User: The target is a 4'-phosphopantetheinyl transferase domain-containing protein from Agaricomycetes.

Target sequence: MTILGVGVDVLQLSRITSLMSRRTPERMALRILNSHELRLWSALPPDGAQRMRYIAVRWAIKEAAYKAIYHVVKPTWKELSYRTIEGQGSKPFLIYEPLDITEAVKLGQLHASVSHDGDYVFATVIAEAREDALSYVSRYLNLRPLHERARLTLS

Starting nanobody, numbered sequentially along the chain: QVQLVESGGGLVQPGGSLRLSCAASGFDLELYAMNWVRQPPGKGLEWVSGIRLGFGTTVYADSVEGRFTIIRDNDKKMVYLQMTSLKTEDTAVYYCAKDPRHGFVGPWLDFDHEGQGTQVTVSS

Computed backbone of the complex, before any changes:
């Protein structure tokens, strides 16, 4: 396993609360959350505390993810998702879902961890490298070494 | 309509300081990442610095980190670039750029810059 990058982000919750009171939570959610996350966010109680936390966590994680991967891919807020597997009660996981599929193959798995301490949210993201496509094809097909084939086609 | 107007450039000696200003209108400045980019003479655009949406966490290109500071003033709708320890290689036209798509601050060069830029010349 090869680590492509590590990203960390810290957010102060009171500053996010202040922003949402000036701009509304909906405007902030529309900026940060993709359609799947927006649906889940909209189902939360409208009193603000859970909705604010939902946005803050995803903001911190997506910023940390960006810092972990920006040297390899051009992520957007909408192409990153921090979500659970439905019906499992599982811990959330982070996934990179770009519109351009050629960007998706540049990364392996993303690992995310979030901690809360008082007024702060701490997010850490570790990005794995994806296996060389040539090595993957060779192992998958159990054929002649792909590096020989790639050398013949690329040269 | 979105407008970004840069100012504050000029001629300065190496080691000097300068503060660039960007007046922003037509959008909610607090909800967008804002960037400074520059174009050195005879070269393409290069990203300098950015400030993320909200309360202002900042990112810098390696070449300027420790010397430049990006500042956002949401009340005055201004973004600033405070430059210190200027070098001749900092000579460029500097542009203020809004959120380069649905993106983050960073080294992306497809920005929505709206102004004509401000010239910074560092020479002895």
């Amino acid at each position: 396993m090869t680590i492509l990058g590590v990203g960390v982000d810290v957010l102060q919750l009171s500053r996010i609360t202040s922003l949402m009171s000036r701009r509304t939570p909906e405007r902030m959610a529309l900026r940060i959350l993709n359609s799947h996350e927006l649906r889940l966010w909209s189902a939360l109680p409208p009193d603000g505390a859970q909705r604010m936390r939902y946005i803050a966590v995803r903001w911190a994680i997506k910023e940390a993810a960006y810092k972990a991967i920006y040297h390899v891919v051009k992520p957007t807020w909408k192409e990153l998702s921090y979500r659970t597997i439905e019906g499992q009660g599982s811990k959330p996981f982070l996934i990179y879902e770009p519109l351009d599929i050629t960007e998706a193959v540049k990364l392996g798995q993303l690992h995310a961890s979030v901690s809360h301490d008082g007024d702060y949210v701490f997010a850490t993201v570790i990005a794995e490298a994806r296996e060389d496509a040539l090595s993957y094809v060779s192992r998958y097909l159990n054929l002649r070494p792909l590096h020989e084939r790639a050398r013949l086609t690329l040269s | 309509q979105v407008q970004l107007v840069e100012s504050g450039g000029g001629l300065v000696q190496p080691g000097g300081s300068l503060r660039l200003s960007c007046a922003a209108s037509g959008f909610d400045l607090e909800l967008y990442a804002m960037n400074w980019v520059r174009q050195p003479p005879g070269k393409g655009l290069e990203w300098v610095s950015g400030i993320r949406l909200g309360f202002g966490t900042t990112v810098y290109a390696d070449s300027v980190e420790g010397r430049f500071t990006i500042i956002r003033d949401n009340d005055k709708k201004m973004v600033y670039l405070q430059m210190t320890s200027l070098k001749t290689e900092d000579t460029a036209v500097y542009y203020c750029a809004k959120d380069p798509r649905h993106g983050f601050v960073g080294p992306w060069l497809d920005f929505d810059h709206e102004g004509q830029g401000t010239q910074v010349t560092v020479s002895s």

Reply: Every structure and binding outcome here is a computational prediction, and none comes from an assay.

User: Would the binder swaps p.Leu53Phe/p.Gly103Phe disrupt binding to the target?

Reply: Yes, predicted binding weakens, so the start remains the incumbent, the best design so far. Binder Leu53 nestles against target Met28, Trp59 and Trp77, while binder Gly103 grazes target Arg31, Pro75 and Trp77. The mutant cannot be placed reliably. Either new ring might crowd this patch.

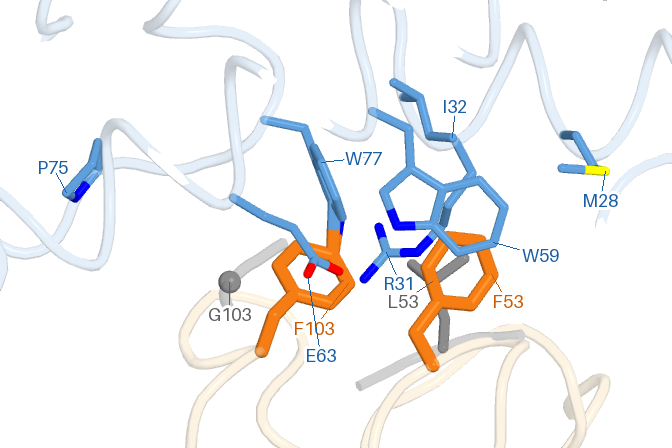
The p.Leu53Phe/p.Gly103Phe swaps, with old side chains gray, new ones orange, and target residues including Met28, Trp59 and Trp77 blue. Here and below, any dashes link polar atoms that lie close in one sampled model; the text counts only contacts that most of the models share.

User: Would p.Tyr32Lys leave the nanobody binding any differently from the incumbent?

Reply: Yes, it is predicted to bind more weakly. Binder Tyr32 rests against target Arg31. The mutant's pose is uncertain, but replacing a ring with a positive charge beside arginine plausibly brings repulsion.

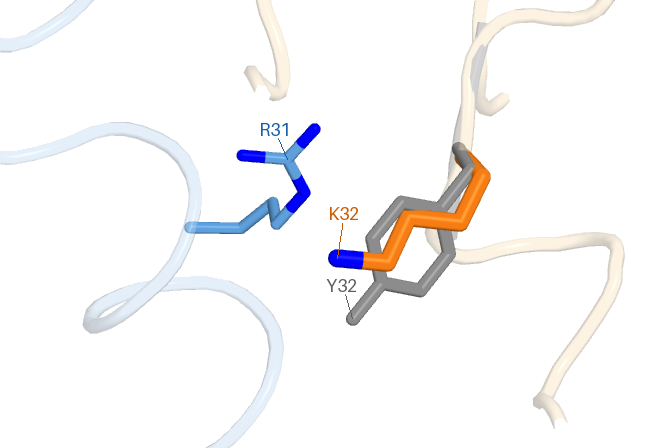
The p.Tyr32Lys mutant laid onto the incumbent's pose, with target Arg31.

User: Is the p.Glu30Asp mutant a stronger binder than the incumbent?

Reply: No, weaker in the prediction. Binder Glu30 touches target Leu19 and forms salt bridges with target Arg22 and Arg23. Aspartate keeps the charge but may be too short to serve all these partners, though there is no dependable pose to confirm that.

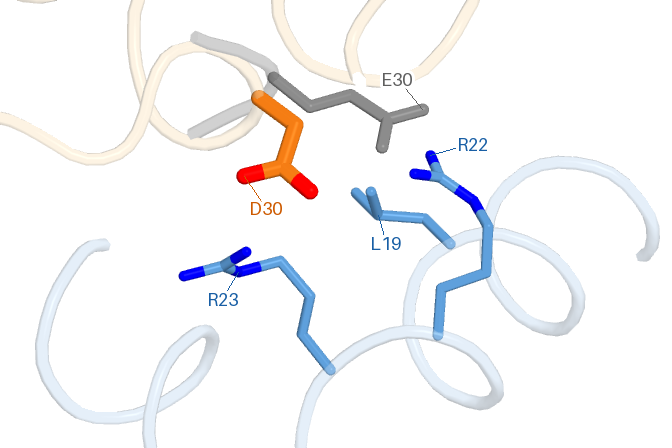
The p.Glu30Asp swap with target Leu19, Arg22 and Arg23.

User: Does the nanobody bind better with p.Val105Ile/p.Trp108Arg?

Reply: No, computed binding is worse. Binder Val105 makes a backbone hydrogen bond to target Tyr66, and binder Trp108 lies against target Lys74. The new contacts are unresolved. Arginine might repel that lysine, but the bulkier isoleucine could also contribute.

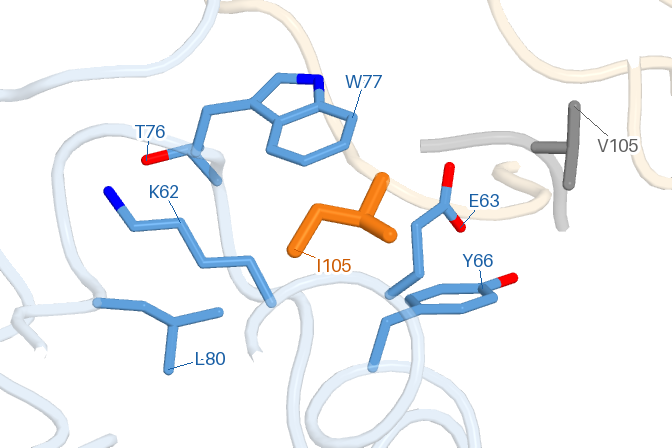
The p.Val105Ile swap laid onto the incumbent's pose, with target Lys62, Glu63 and Tyr66.

User: I'm tempted to drop p.Val105Met/p.Trp108Asp from the panel. Would that mean missing a better binder?

Reply: No, drop it; predicted binding declines. Aspartate could in principle pair with target Lys74, yet no convincing pose emerges. Losing the broad tryptophan ring may be costly, or flexible methionine may sit poorly by target Tyr66.

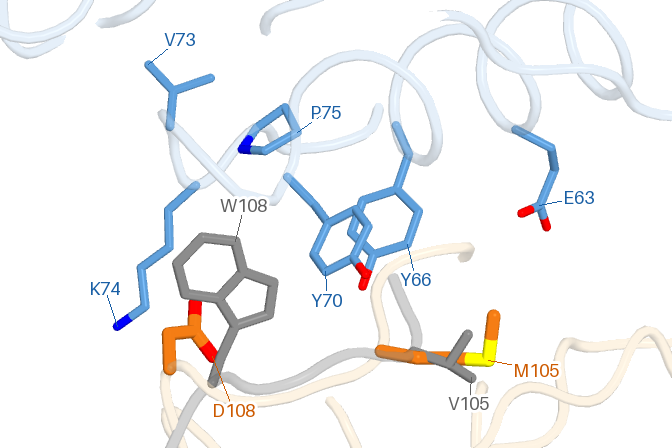
The p.Val105Met/p.Trp108Asp mutant laid onto the incumbent's pose, with target Tyr66, Tyr70 and Lys74.

User: Would p.Gly54Glu disrupt binding?

Reply: Yes, binding is expected to suffer. Binder Gly54 only skims target Leu19 and Trp59. The mutant's placement is unclear, but a charged side chain may fit badly beside these hydrophobic residues, or the loop may need glycine's flexibility.

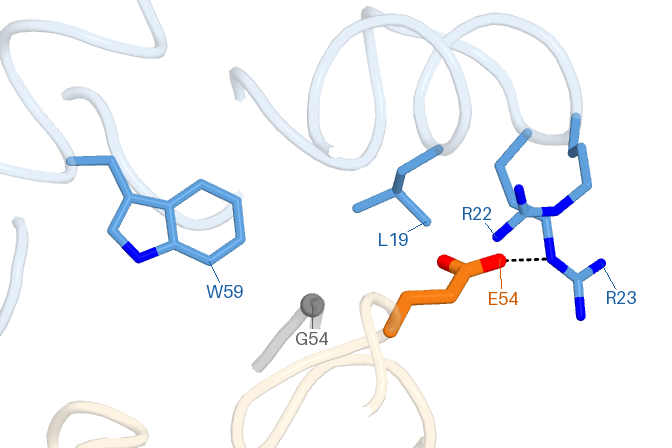
The p.Gly54Glu swap with target Leu19, Arg22, Arg23 and Trp59.

User: Would p.Asp28Met/p.Phe55Gln bind any differently from the incumbent?

Reply: Yes, more weakly, by prediction. Binder Asp28 forms salt bridges with target Arg23 and Arg27, and binder Phe55 sits against target Leu11, Arg15 and Trp59. Methionine removes the charge and glutamine the ring. Either loss could matter, and the mutant has no trustworthy pose to inspect.

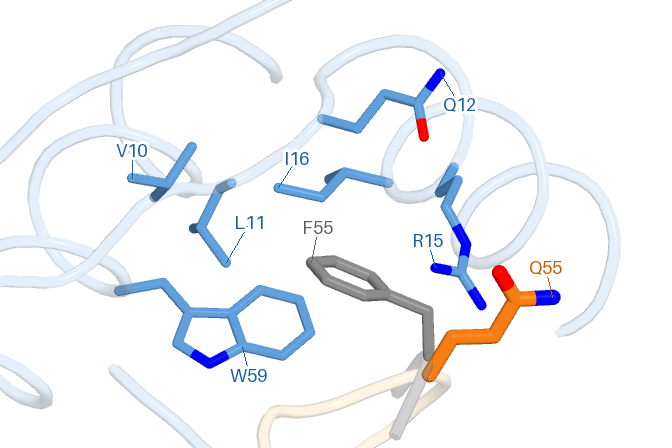
The p.Phe55Gln swap laid onto the incumbent's pose, with target Leu11, Arg15 and Trp59.

User: Is p.Leu53Phe alone a stronger binder than the incumbent?

Reply: No, it is modelled as weaker, even with binder Gly103 intact. Its pose is unsettled, but the patch formed by target Met28, Trp59 and Trp77 seems to suit branched leucine better than a larger, flat ring.

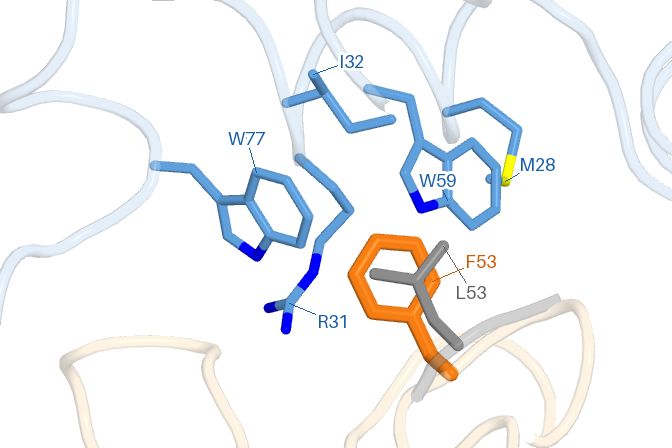
The p.Leu53Phe swap with target Met28, Trp59 and Trp77.

User: Does the nanobody bind better with p.Glu30Trp/p.Arg52Ser?

Reply: Yes, predicted binding is far better, and this becomes the incumbent. Binder Trp30 gives up glutamate's salt bridges and spreads across target Leu19, Arg23 and Met28. At binder position 52, arginine's salt bridges to target Asp9 and Glu63 and its hydrogen bond to the target Val10 backbone give way to a serine hydrogen bond with Glu63.

Elsewhere, binder Thr57 gains a hydrogen bond to target Glu63 and contact with target Lys67, and binder Phe55 reaches target Leu19. Binder Asp28 and Leu31 lose hold of target Arg23. Tryptophan may bury more hydrophobic surface while serine lets its neighbours approach, but neither swap can take the credit alone.

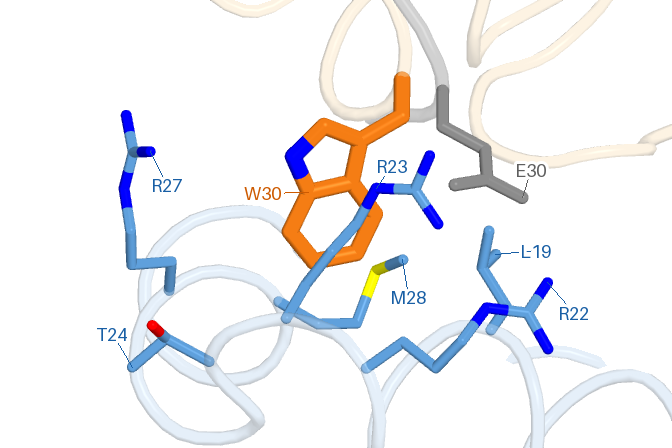
The p.Glu30Trp swap with target Leu19, Arg23 and Met28.

User: I'm tempted to drop p.Val105Pro. Would I miss a better binder?

Reply: Yes, keep it; it is predicted to bind better and becomes the incumbent. Like valine, binder Pro105 leans on target Tyr66 and makes a backbone hydrogen bond to it, while binder Trp108 loses contact with that tyrosine. The contacts don't explain the gain; proline may stiffen the loop in a useful shape.

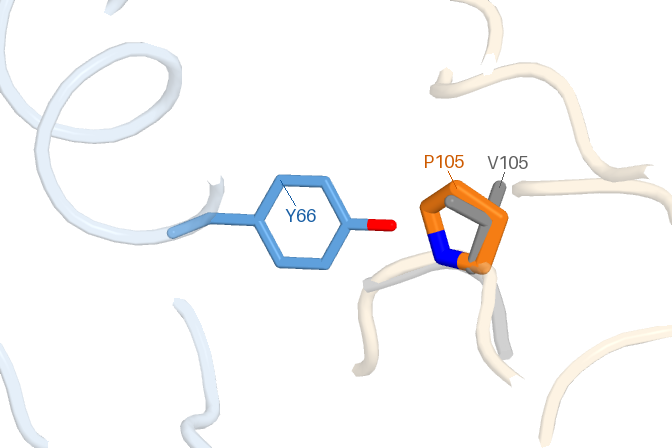
The p.Val105Pro swap with target Tyr66.

User: Would p.Trp30Asp/p.Trp108Arg disrupt binding?

Reply: Yes, computed binding falls sharply. Binder Asp30 keeps contact with target Leu19 and forms a salt bridge with target Arg23, but loses target Met28. Where binder Trp108 covers target Tyr70, Lys74 and Pro75, arginine merely brushes the latter two.

Target Arg23 also trades a salt bridge with binder Asp75 for one with binder Asp28. Binder Leu53 parts from target Met28, and binder Thr57 from target Asp9. The new charge pairs apparently cannot replace the aromatic packing, though each swap's share is unknown.

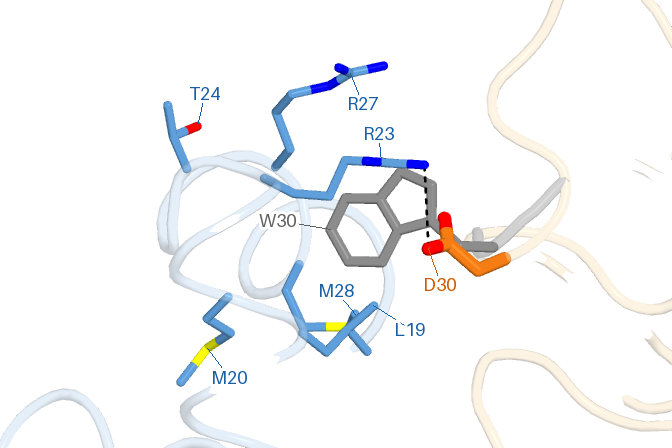
The p.Trp30Asp swap with target Leu19, Arg23 and Met28.

User: Would p.Trp30Tyr/p.Gly54Lys bind any differently from the incumbent?

Reply: Yes, far more weakly in the prediction, and without a reliable pose. Tyrosine may cover target Leu19, Arg23 and Met28 less fully than tryptophan. Lysine, like glutamate earlier, may not fit at binder position 54 beside target Leu19 and Trp59, which would suggest a problem with bulk or with either charge.

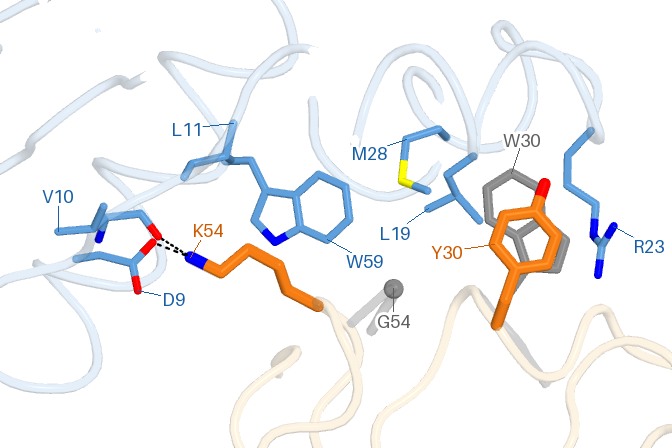
The p.Trp30Tyr/p.Gly54Lys swaps with target Leu19, Arg23, Met28 and Trp59.

User: Is the p.Arg101Pro mutant a stronger binder than the incumbent?

Reply: Yes, it is modelled as stronger and takes over as incumbent. Both arginine and proline at binder position 101 scarcely reach target Arg31. Binder His102 shifts its hydrogen bond with Arg31 onto that residue's backbone, binder Trp30 replaces binder Asp28 in packing against target Arg27, and binder Leu31 loses target Met28. The benefit may be indirect, from a stiffer loop or less positive charge near target Arg31.

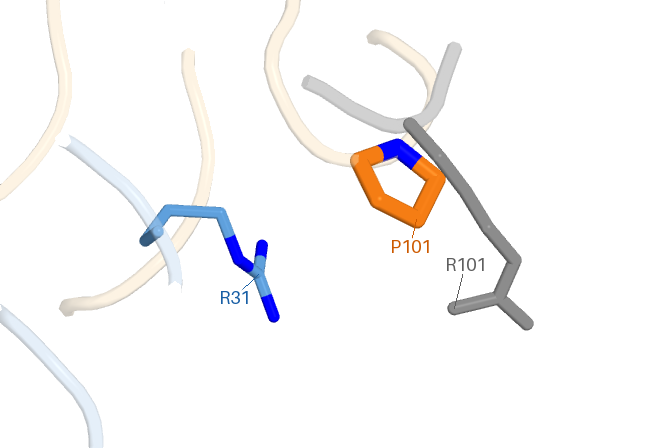
The p.Arg101Pro swap with target Arg31.

User: Does the nanobody bind better with p.His102Gly?

Reply: No, predicted binding is about the same, so the incumbent stays. Glycine loses binder His102's packing against target Arg31 and Lys78 and its hydrogen bond to the Arg31 backbone. The backbone-to-backbone hydrogen bond with target Trp77 survives, suggesting that the main chain matters more here than the side chain.

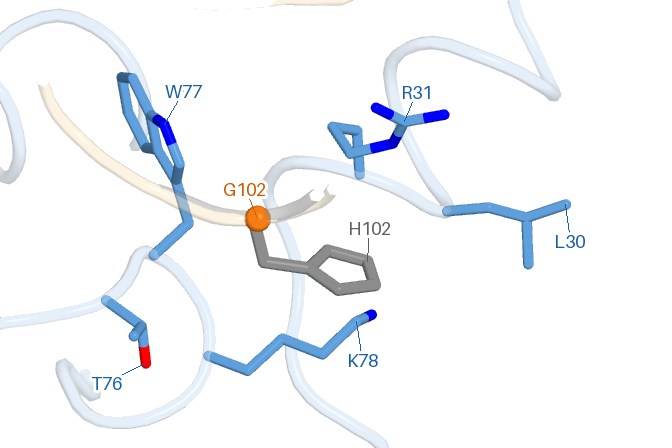
The p.His102Gly swap with target Arg31, Trp77 and Lys78.

User: I'm tempted to drop p.Leu31Asp. Would that mean missing a better binder?

Reply: No, drop it; expected binding declines. Binder Asp31 gains salt bridges with target Arg27 and Arg31, as does binder Asp28 with target Arg23. However, leucine's packing against target Arg27 and backbone hydrogen bond to target Arg31 disappear. Binder Trp30, Tyr32 and Leu53 also lose contact with target Arg27, Arg31 and Met28, respectively. Close packing seems worth more here than extra charge pairs.

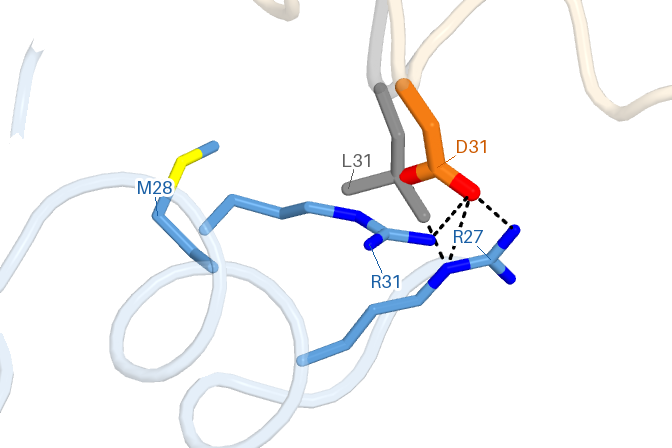
The p.Leu31Asp swap with target Arg27, Met28 and Arg31.

User: Which design comes out best overall?

Reply: The one carrying p.Glu30Trp/p.Arg52Ser/p.Arg101Pro/p.Val105Pro. It is predicted to bind far better than the start, with a confidently modelled interface.

Its sequence: QVQLVESGGGLVQPGGSLRLSCAASGFDLWLYAMNWVRQPPGKGLEWVSGISLGFGTTVYADSVEGRFTIIRDNDKKMVYLQMTSLKTEDTAVYYCAKDPPHGFPGPWLDFDHEGQGTQVTVSS

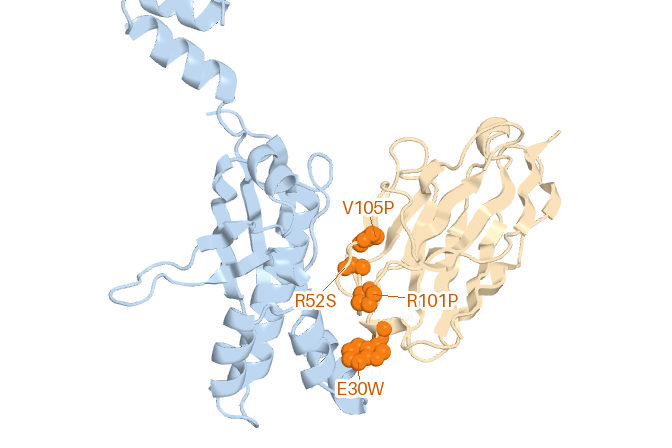
The whole final complex, with the target pale blue, the binder pale orange and the side chains that differ from the start as orange spheres.

User: What does this target want from a binder?

Reply: The predictions favor hydrophobic and aromatic packing, even beside the target's arginines. Binder Trp30 and Leu31 cover the largely helical stretch from target Leu19 to Arg31, helped by binder Tyr32. Binder Leu53 and Phe55 meet target Trp59. Binder Phe104, never varied here, sits among target Lys62, Tyr66, Trp77 and Leu80, and binder Trp108 covers target Tyr70, Lys74 and Pro75.

In the binder, they also favor a small polar Ser52 facing target Glu63, at least together with Trp30, and prolines at 101 and 105. Position 102 appears to need mainly its backbone. Binder Asp28, Asp75 and Asp110 add salt bridges to the target's basic residues.

They argue against a larger ring at binder position 53, charged side chains in place of Gly54, and trading packing for charge at 31 and 32. The same probably holds at 30 and 108, although those tryptophans are only replaced in paired swaps.